Shaping a minibinder for a YbjN domain-containing protein

Let us begin with the surface the binder covers. It takes in one face of a helix, a stretch of loop rich in proline and alanine, and a short strand, and it mixes charged side chains with hydrophobic ones. It belongs to our target, a YbjN domain-containing protein from Bifidobacteriaceae.

Here is the target's sequence: MSFEDYSVAIERRKATAMEICGIFDEDEVGRVEPVSYIQQMNGHMMITIWMFGNKKIYSAMFELQPDRAGDATPPGRTFFDVYRFKNIVDIRVDDFGCVISMRTGKKLELKSNTYEGSESFLNSAHGLVSLWDEYDD

And here is the starting design, a minibinder of 92 residues: SSNVKFEVKGKKYNHKEMLKLIKSYSAKQLTELQGVFSSVSKQYVKLFKQGKLSKKENALMWEVIDDLHLQVVKQFRKLIGKAGLLKFLNSP

Predicted starting complex, target first:
């Protein structure tokens, strides 16, 4: 599946994800542009939106049903994860992606092939590093 | 606009009526709405697969569900705080 088949769905889910973030934490996100993916997970197609806040990273995942509808594919379940900067031990960025290492040993792996494109991804990844550097208490 | 209806305890509500209902609901009542949204979602997926909904009609229905979902999120945040909202967002 290409990003073009889901562009309307991605834009809708991105707007919804940003609204949820704003309801959850006021004024946390907005300085760094989100990045968006389409991925297959547990037999379902998922739209995943990563949002980068001043003190936290958010991941919203939206199940797509049915796949055959393309841009009209209705959302199903939503999953929402929060990763606090205080639990990040390292962020590595290169032209191919970004790896965020958590204190627990979990790694968040973000590839540069996003709906927004690799240039926008790199701007966002470097923006995240800047926010994290500022956060150091 | 979409003609989608939501059945809650035997009564049918349109988009505007659902918004009003959500704003008056307790956290327990809001949790119970997830089954209602799931039921409508399944009905529309079935109709779309059967060719009984156009792409446009299906998209308009999802706009309504998205709007209602955001209103539920707003109400949960107000009623039970961030920890409660996080738990709600990750429930089926």
């Amino acid at each position: 599946m290409s990003f073009e088949d889901y562009s309307v769905a991605i834009e809708r889910r991105k707007a919804t994800a940003m609204e949820i973030c704003g309801i959850f934490d006021e004024d946390e996100v907005g300085r760094v542009e989100p990045v968006s993916y389409i991925q297959q997970m547990n037999g379902h197609m998922m739209i995943t939106i990563w949002m980068f806040g001043n003190k936290k990273i958010y991941s919203a995942m939206f199940e797509l049903q049915p796949d055959r509808a393309g841009d009209a594919t209705p959302p199903g379940r939503t999953f929402f994860d929060v990763y606090r900067f205080k639990n990040i031990v390292d962020i590595r960025v290169d032209d191919f992606g970004c790896v965020i290492s958590m204190r627990t040993g979990k790694k968040l792996e973000l590839k540069s092939n996003t709906y927004e494109g690799s240039e926008s991804f790199l701007n966002s990844a470097h923006g995240l590093v800047s926010l994290w550097d500022e956060y150091d208490d | 606009s979409s003609n989608v209806k939501f059945e809650v305890k035997g009564k049918k509500y349109n988009h505007k009526e659902m918004l009003k209902l959500i704003k008056s609901y307790s956290a327990k009542q809001l949790t119970e709405l997830q089954g209602v949204f799931s039921s409508v979602s399944k009905q529309y997926v079935k109709l779309f697969k059967q060719g009984k909904l156009s792409k446009k009609e299906n998209a308009l229905m999802w706009e309504v569900i998205d709007d209602l979902h955001l209103q539920v999120v707003k109400q949960f945040r107000k009623l039970i705080g961030k920890a409660g909202l996080l738990k709600f967002l990750n429930s089926p």

Nothing here has been measured; every structure and every outcome is a computed prediction.

At the outset, the binder's helix 2 and the beginning of helix 3 meet the target's loop around A69 to P75. Helix 3 continues past the target's R13, E19 and I23, and helix 4 covers its F24 and F80. Each trial replaces binder residues in the best design so far, which we call the current lead.

Our first trial pairs S26D with W62V, and binding afterward is predicted to be stronger. Position 26, in a binder loop, has no lasting contact either way. In helix 3, the large tryptophan lies on the target's P74 and P75, while the compact valine meets its R12, A72 and T73. The binder's K49 also gains a salt bridge to the target's D67. A smaller side chain may let the helix settle against the loop, although the pairing prevents us from assigning credit. Both replacements carry forward.

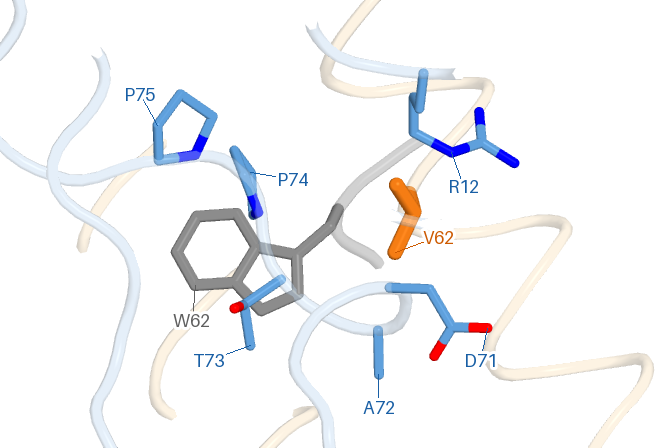
W62V beside target R12 and D71 to P75, with the old side chain gray, the new one orange and target residues blue. Dashes in these pictures mark polar contacts in a single prediction; the discussion ignores those that don't recur across predictions.

Next, the N58D and K82Y variant is set against the current lead, and its predicted binding is far inferior. In helix 3, position 58 trades contact with the target's A72 for a salbridge-forming approach to R68, but also comes near the negative D71. In helix 4, tyrosine keeps lysine's contact with the target's F24 and removes a like-charge pairing with K56, yet gives up the salt bridge to D25. Either exchange of charges could be costly.

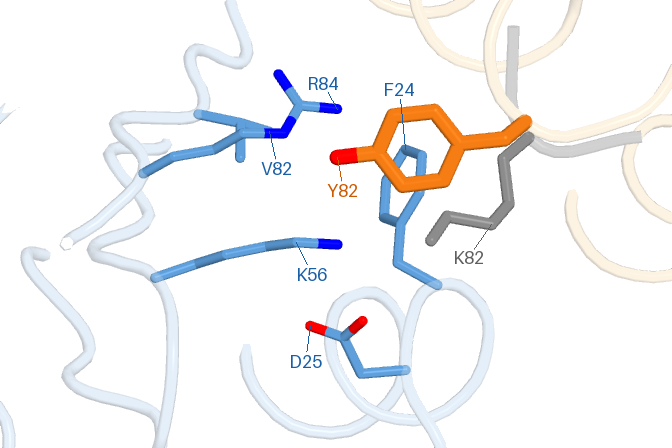
K82Y with target F24, D25 and K56.

For N58D, M61F and V62W together, the binding outlook is likely negative. Aspartate again pairs with the target's R68 in place of touching A72, and position 61 has no persistent partner before or after. The returning tryptophan keeps the target's R12 but exchanges A72 and T73 for R68 and D71. Drawing away from A72 may be part of the problem.

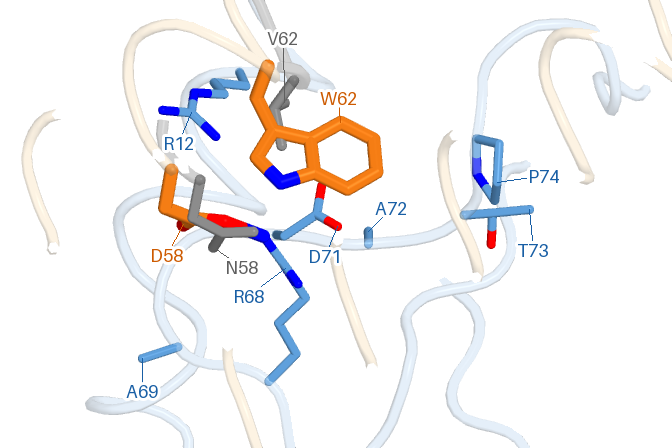
V62W and N58D with target R12, R68, D71 and A72.

Now take L85W, in helix 4. Binding after this replacement is predicted to be much weaker. Leucine rests against the target's F24, and with tryptophan the binder can no longer be placed reliably. We have no new contacts to inspect, but the double ring is plausibly too bulky for this spot.

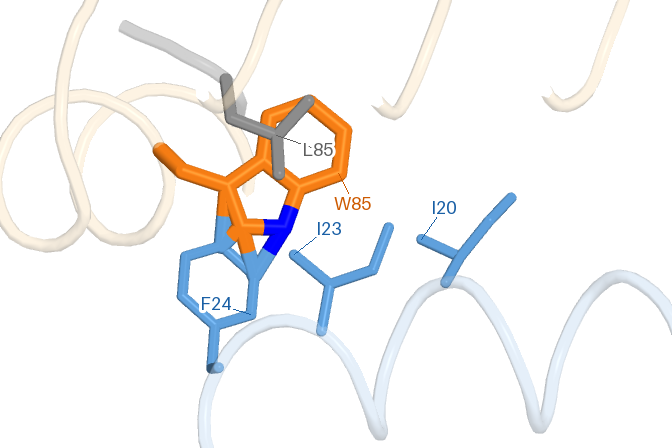
L85W with target I20, I23 and F24.

Compared with the current lead, the L70A variant has far inferior computed binding. This helix 3 leucine lies against the target's E19, and the alanine variant yields no trustworthy arrangement of the complex. Even glutamate has a hydrocarbon stem to lean on, and alanine is probably too short to reach it.

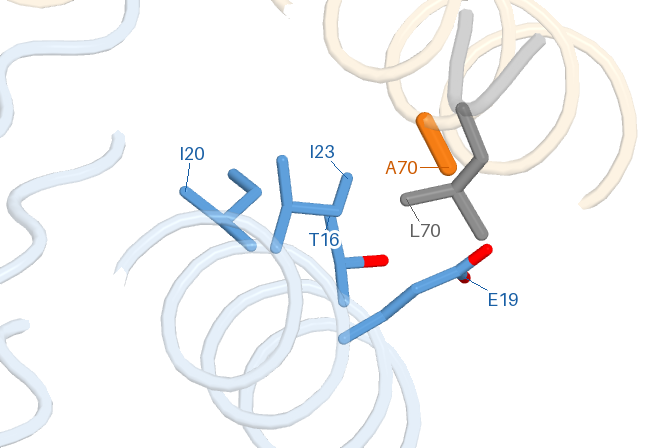
L70A with target T16, E19, I20 and I23.

The next trial combines S41T, D66E and K82Y, and its predicted binding outlook is strongly negative. In the current lead, S41 of helix 2 touches the target's P74, D66 of helix 3 forms salt bridges with its R12 and R13, and K82 pairs with its D25. Where the variant sits is uncertain. Glutamate preserves the charge at 66 but lengthens its reach; however, K82Y has already appeared in a poor variant, so we cannot single out a cause.

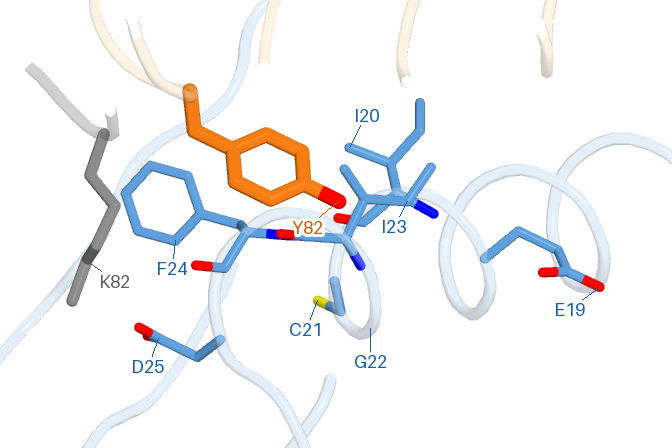
K82Y near target I23, F24 and D25, with the variant laid onto the earlier design's pose.

Binding after E63K is expected to be weaker. The glutamate, in helix 3, only grazes the target's R12, and lysine finds no regular partner. Charges act over a distance, though, so turning a negative side chain positive near an arginine could hurt even where there is little contact to lose.

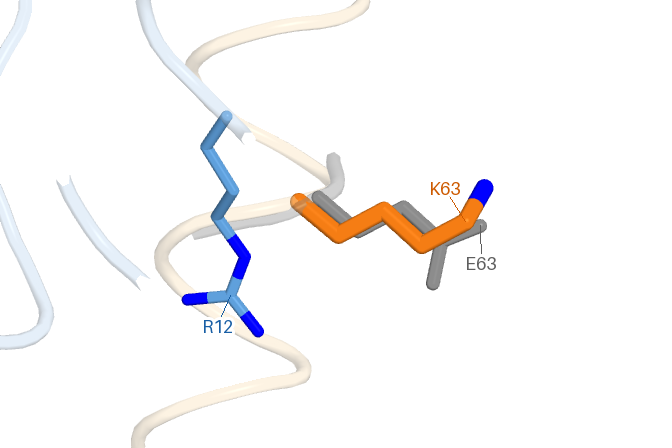
E63K with target R12.

When we set the F48Y, E63G and L70F variant against the current lead, its modelled binding is far inferior. The original residues meet the target's A69, R12 (lightly) and E19, respectively, and the variant has no dependable placement. Glycine may loosen helix 3, or a rigid ring may fit badly at 70, but this trial cannot separate the possibilities.

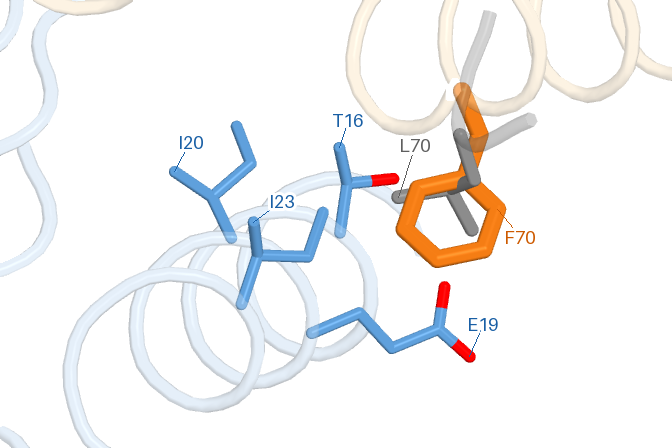
L70F with target T16, E19, I20 and I23.

With E63R, D66N and L89I, the binding outlook is likely very negative. The binder gives up acidic side chains facing the target's R12 and R13 and puts a positive one there. It also reshapes L89 in helix 4, which nestles against the target's I20 and F80 and makes a backbone hydrogen bond to T78. The new complex is too uncertain to read, though poorer charge matching is a reasonable suspicion.

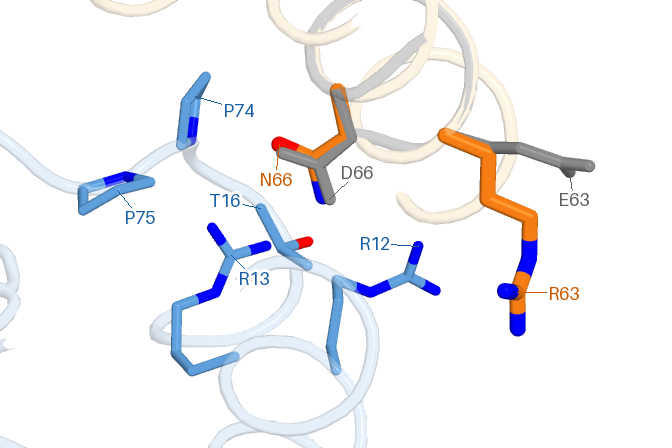
D66N and E63R near target R12 and R13, with the variant laid onto the earlier design's pose.

We come to V62Y, after which predicted binding is weaker. Tyrosine keeps the target's A72 and T73 and reaches P74 and P75, but it leaves R12, and the binder's F48 loses the target's A69. Together with the tryptophan variants, this suggests that an aromatic ring at 62 seats the helix less well than valine does.

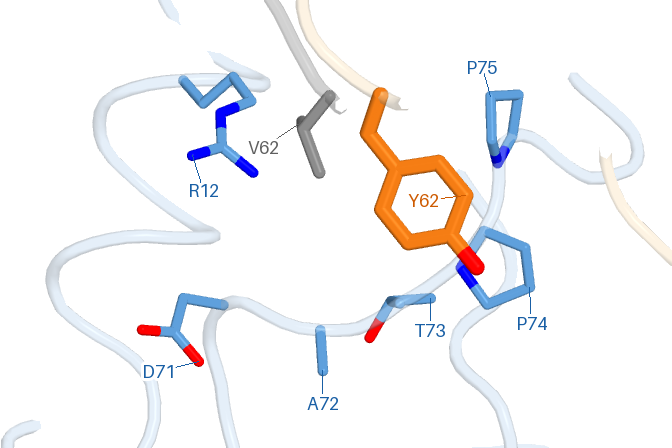
V62Y with target R12 and D71 to P75.

The I65Q, D66Y and N90F variant, weighed against the current lead, comes out far inferior in predicted binding. Beforehand, I65 in helix 3 touches the target's P74, D66 pairs with its arginines, and N90 in helix 4 hydrogen-bonds to the backbone of its F80. Afterward, no convincing bound position emerges. Tyrosine cannot form those salt bridges and a phenylalanine side chain cannot make that hydrogen bond, so several losses may add up.

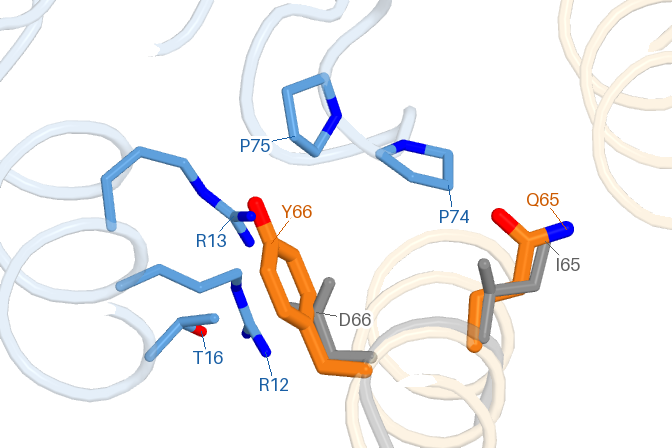
D66Y and I65Q near target R12, R13, P74 and P75, with the variant laid onto the earlier design's pose.

For V73F with K82N, the computed binding outlook is strongly negative. Position 73, in helix 3, moves from the target's I23 to I20. Asparagine at 82 stays on the target's F24 and hydrogen-bonds to its backbone, and the binder's L89 reaches F24 too, but the salt bridge to D25 is gone. The added contacts apparently do not make up for the lost charge, the extra bulk at 73, or both.

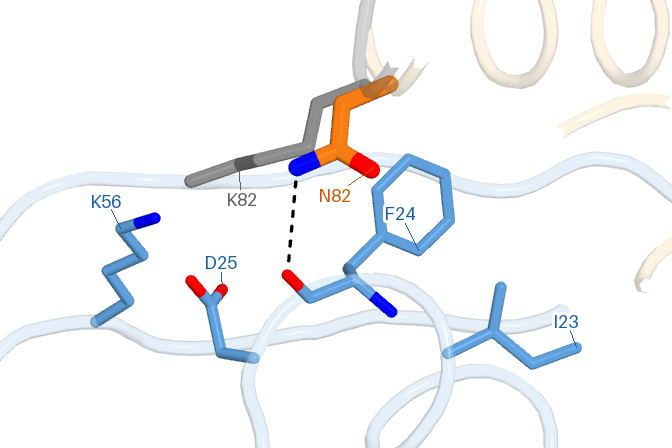
K82N with target I23, F24, D25 and K56.

Binding after L86V is predicted to be much weaker. This helix 4 leucine spans the target's F24 and F80, whereas valine reaches only F24. Farther off, the binder's F48 loses the target's A69. Hydrophobic character alone seems insufficient here: the side chain probably needs the length to meet both rings.

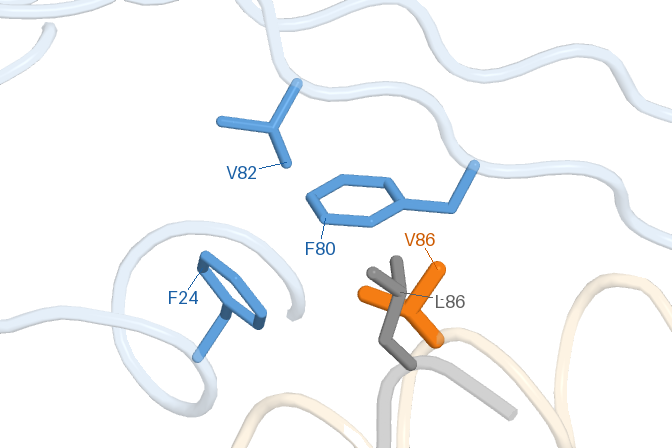
L86V with target F24, F80 and V82.

The N58L variant is set against the current lead, and its predicted binding is superior. Both side chains touch the target's A72, but leucine offers a nonpolar surface, which probably suits alanine's methyl group better. Elsewhere, the binder's V73 gains the target's I20 and its N90 settles against F80, while its K49 loses the salt bridge to D67. Since N58L stands alone, we can credit it, and it joins the current lead.

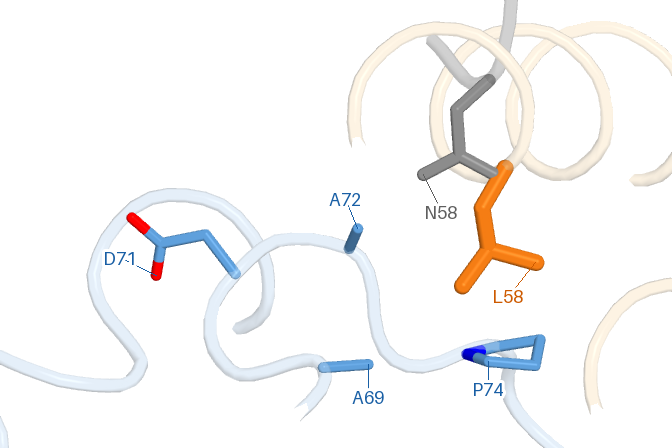
N58L with target A69, D71, A72 and P74.

For K46E, F48Y and A83E, the binding outlook is likely neutral. Positions 46 in helix 2 and 83 in helix 4 have no sustained contact in either form, and tyrosine at 48 touches the target's A69 as phenylalanine does. The binder's L89 and N90 lose their packing against the target's I20 and F80, respectively, with no evident net cost. We keep the current lead as it is.

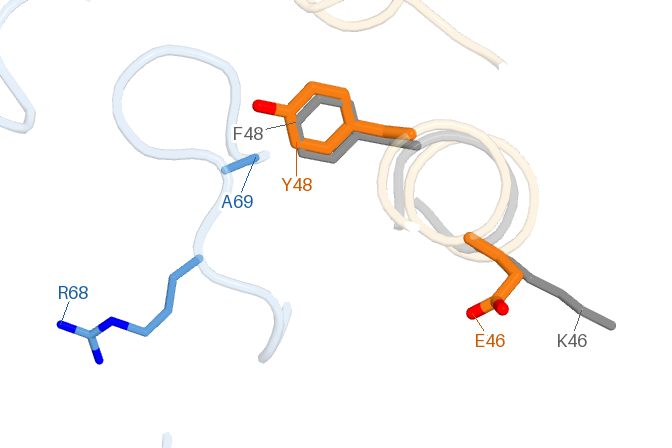
F48Y and K46E with target R68 and A69.

Binding after D66A and K82R is expected to be much weaker. Alanine loses the salt bridge to the target's R13. Arginine stays on the target's F24 but no longer pairs with D25, and lies near the positive R84 as well as K56. The whole binder shifts, and its F48 and N90 stop packing against the target's A69 and F80. Either replacement may be responsible, but notice that keeping a charge does not guarantee keeping its salt bridge.

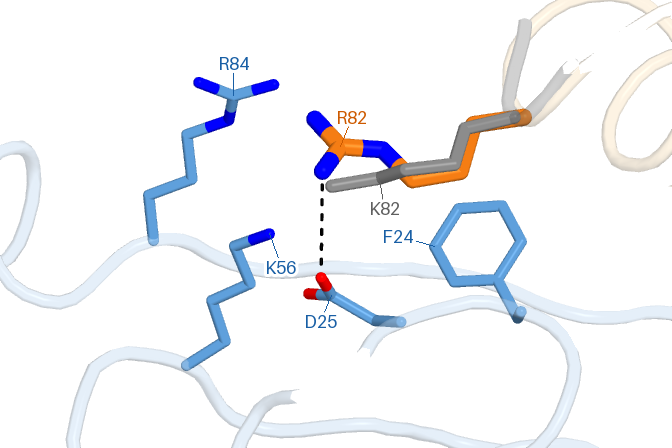
K82R with target F24, D25, K56 and R84.

Set against the current lead, the K9N, H69Q and I80G variant shows superior predicted binding. Positions 9 and 80 lie in binder loops, without stable target contact before or after. Position 69, in helix 3, goes from brushing the target's I20 to brushing P75. The binder's V45 gains the target's P66, and its A59 and V62 gain A72, while its F48, M61 and V73 lose A69, P74 and I23, respectively. These contacts do not clearly explain the improvement. All three replacements carry forward.

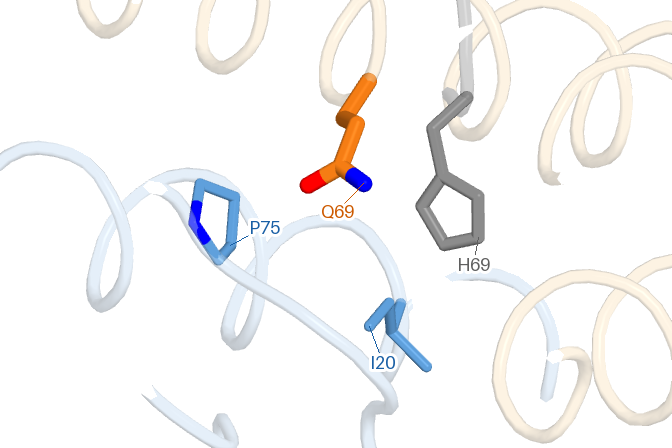
H69Q with target I20 and P75.

That gives us the overall best design, carrying K9N, S26D, N58L, W62V, H69Q and I80G. It is predicted to bind far better than the starting design, and its interface is modelled with confidence.

Here is its sequence: SSNVKFEVNGKKYNHKEMLKLIKSYDAKQLTELQGVFSSVSKQYVKLFKQGKLSKKELALMVEVIDDLQLQVVKQFRKLGGKAGLLKFLNSP

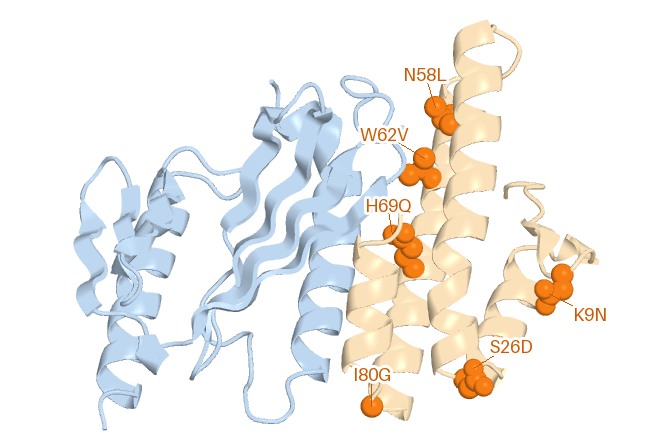
The whole final complex, with the target pale blue, the binder pale orange and the side chains that differ from the start as orange spheres.

So what does this target want from a binder? Along its loop from A72 to P75, the predictions favor nonpolar side chains of moderate size: leucine at binder position 58, and valine over an aromatic ring at 62. Facing the target's R12 and R13, they favor negative charge, from the binder's E63 and D66. Every variant that alters D66 fares far worse, although none alters it alone.

Across the target's helix and strand, the predictions favor leucines at binder positions 70, 85 and 86, each backed by a single replacement. The binder's V73, L89 and N90 also carry contacts, and its R77 pairs with the target's E19, but their individual contributions remain untested. Lysine looks the safest choice at 82, though it is only ever replaced in company, and in the final complex it rests on the target's I23 and F24 without the D25 salt bridge. What the predictions advise us to avoid is shortening the binder's side chains at 70 or 86, adding large rings at 62 or 85, and bringing positive charge toward the target's R12.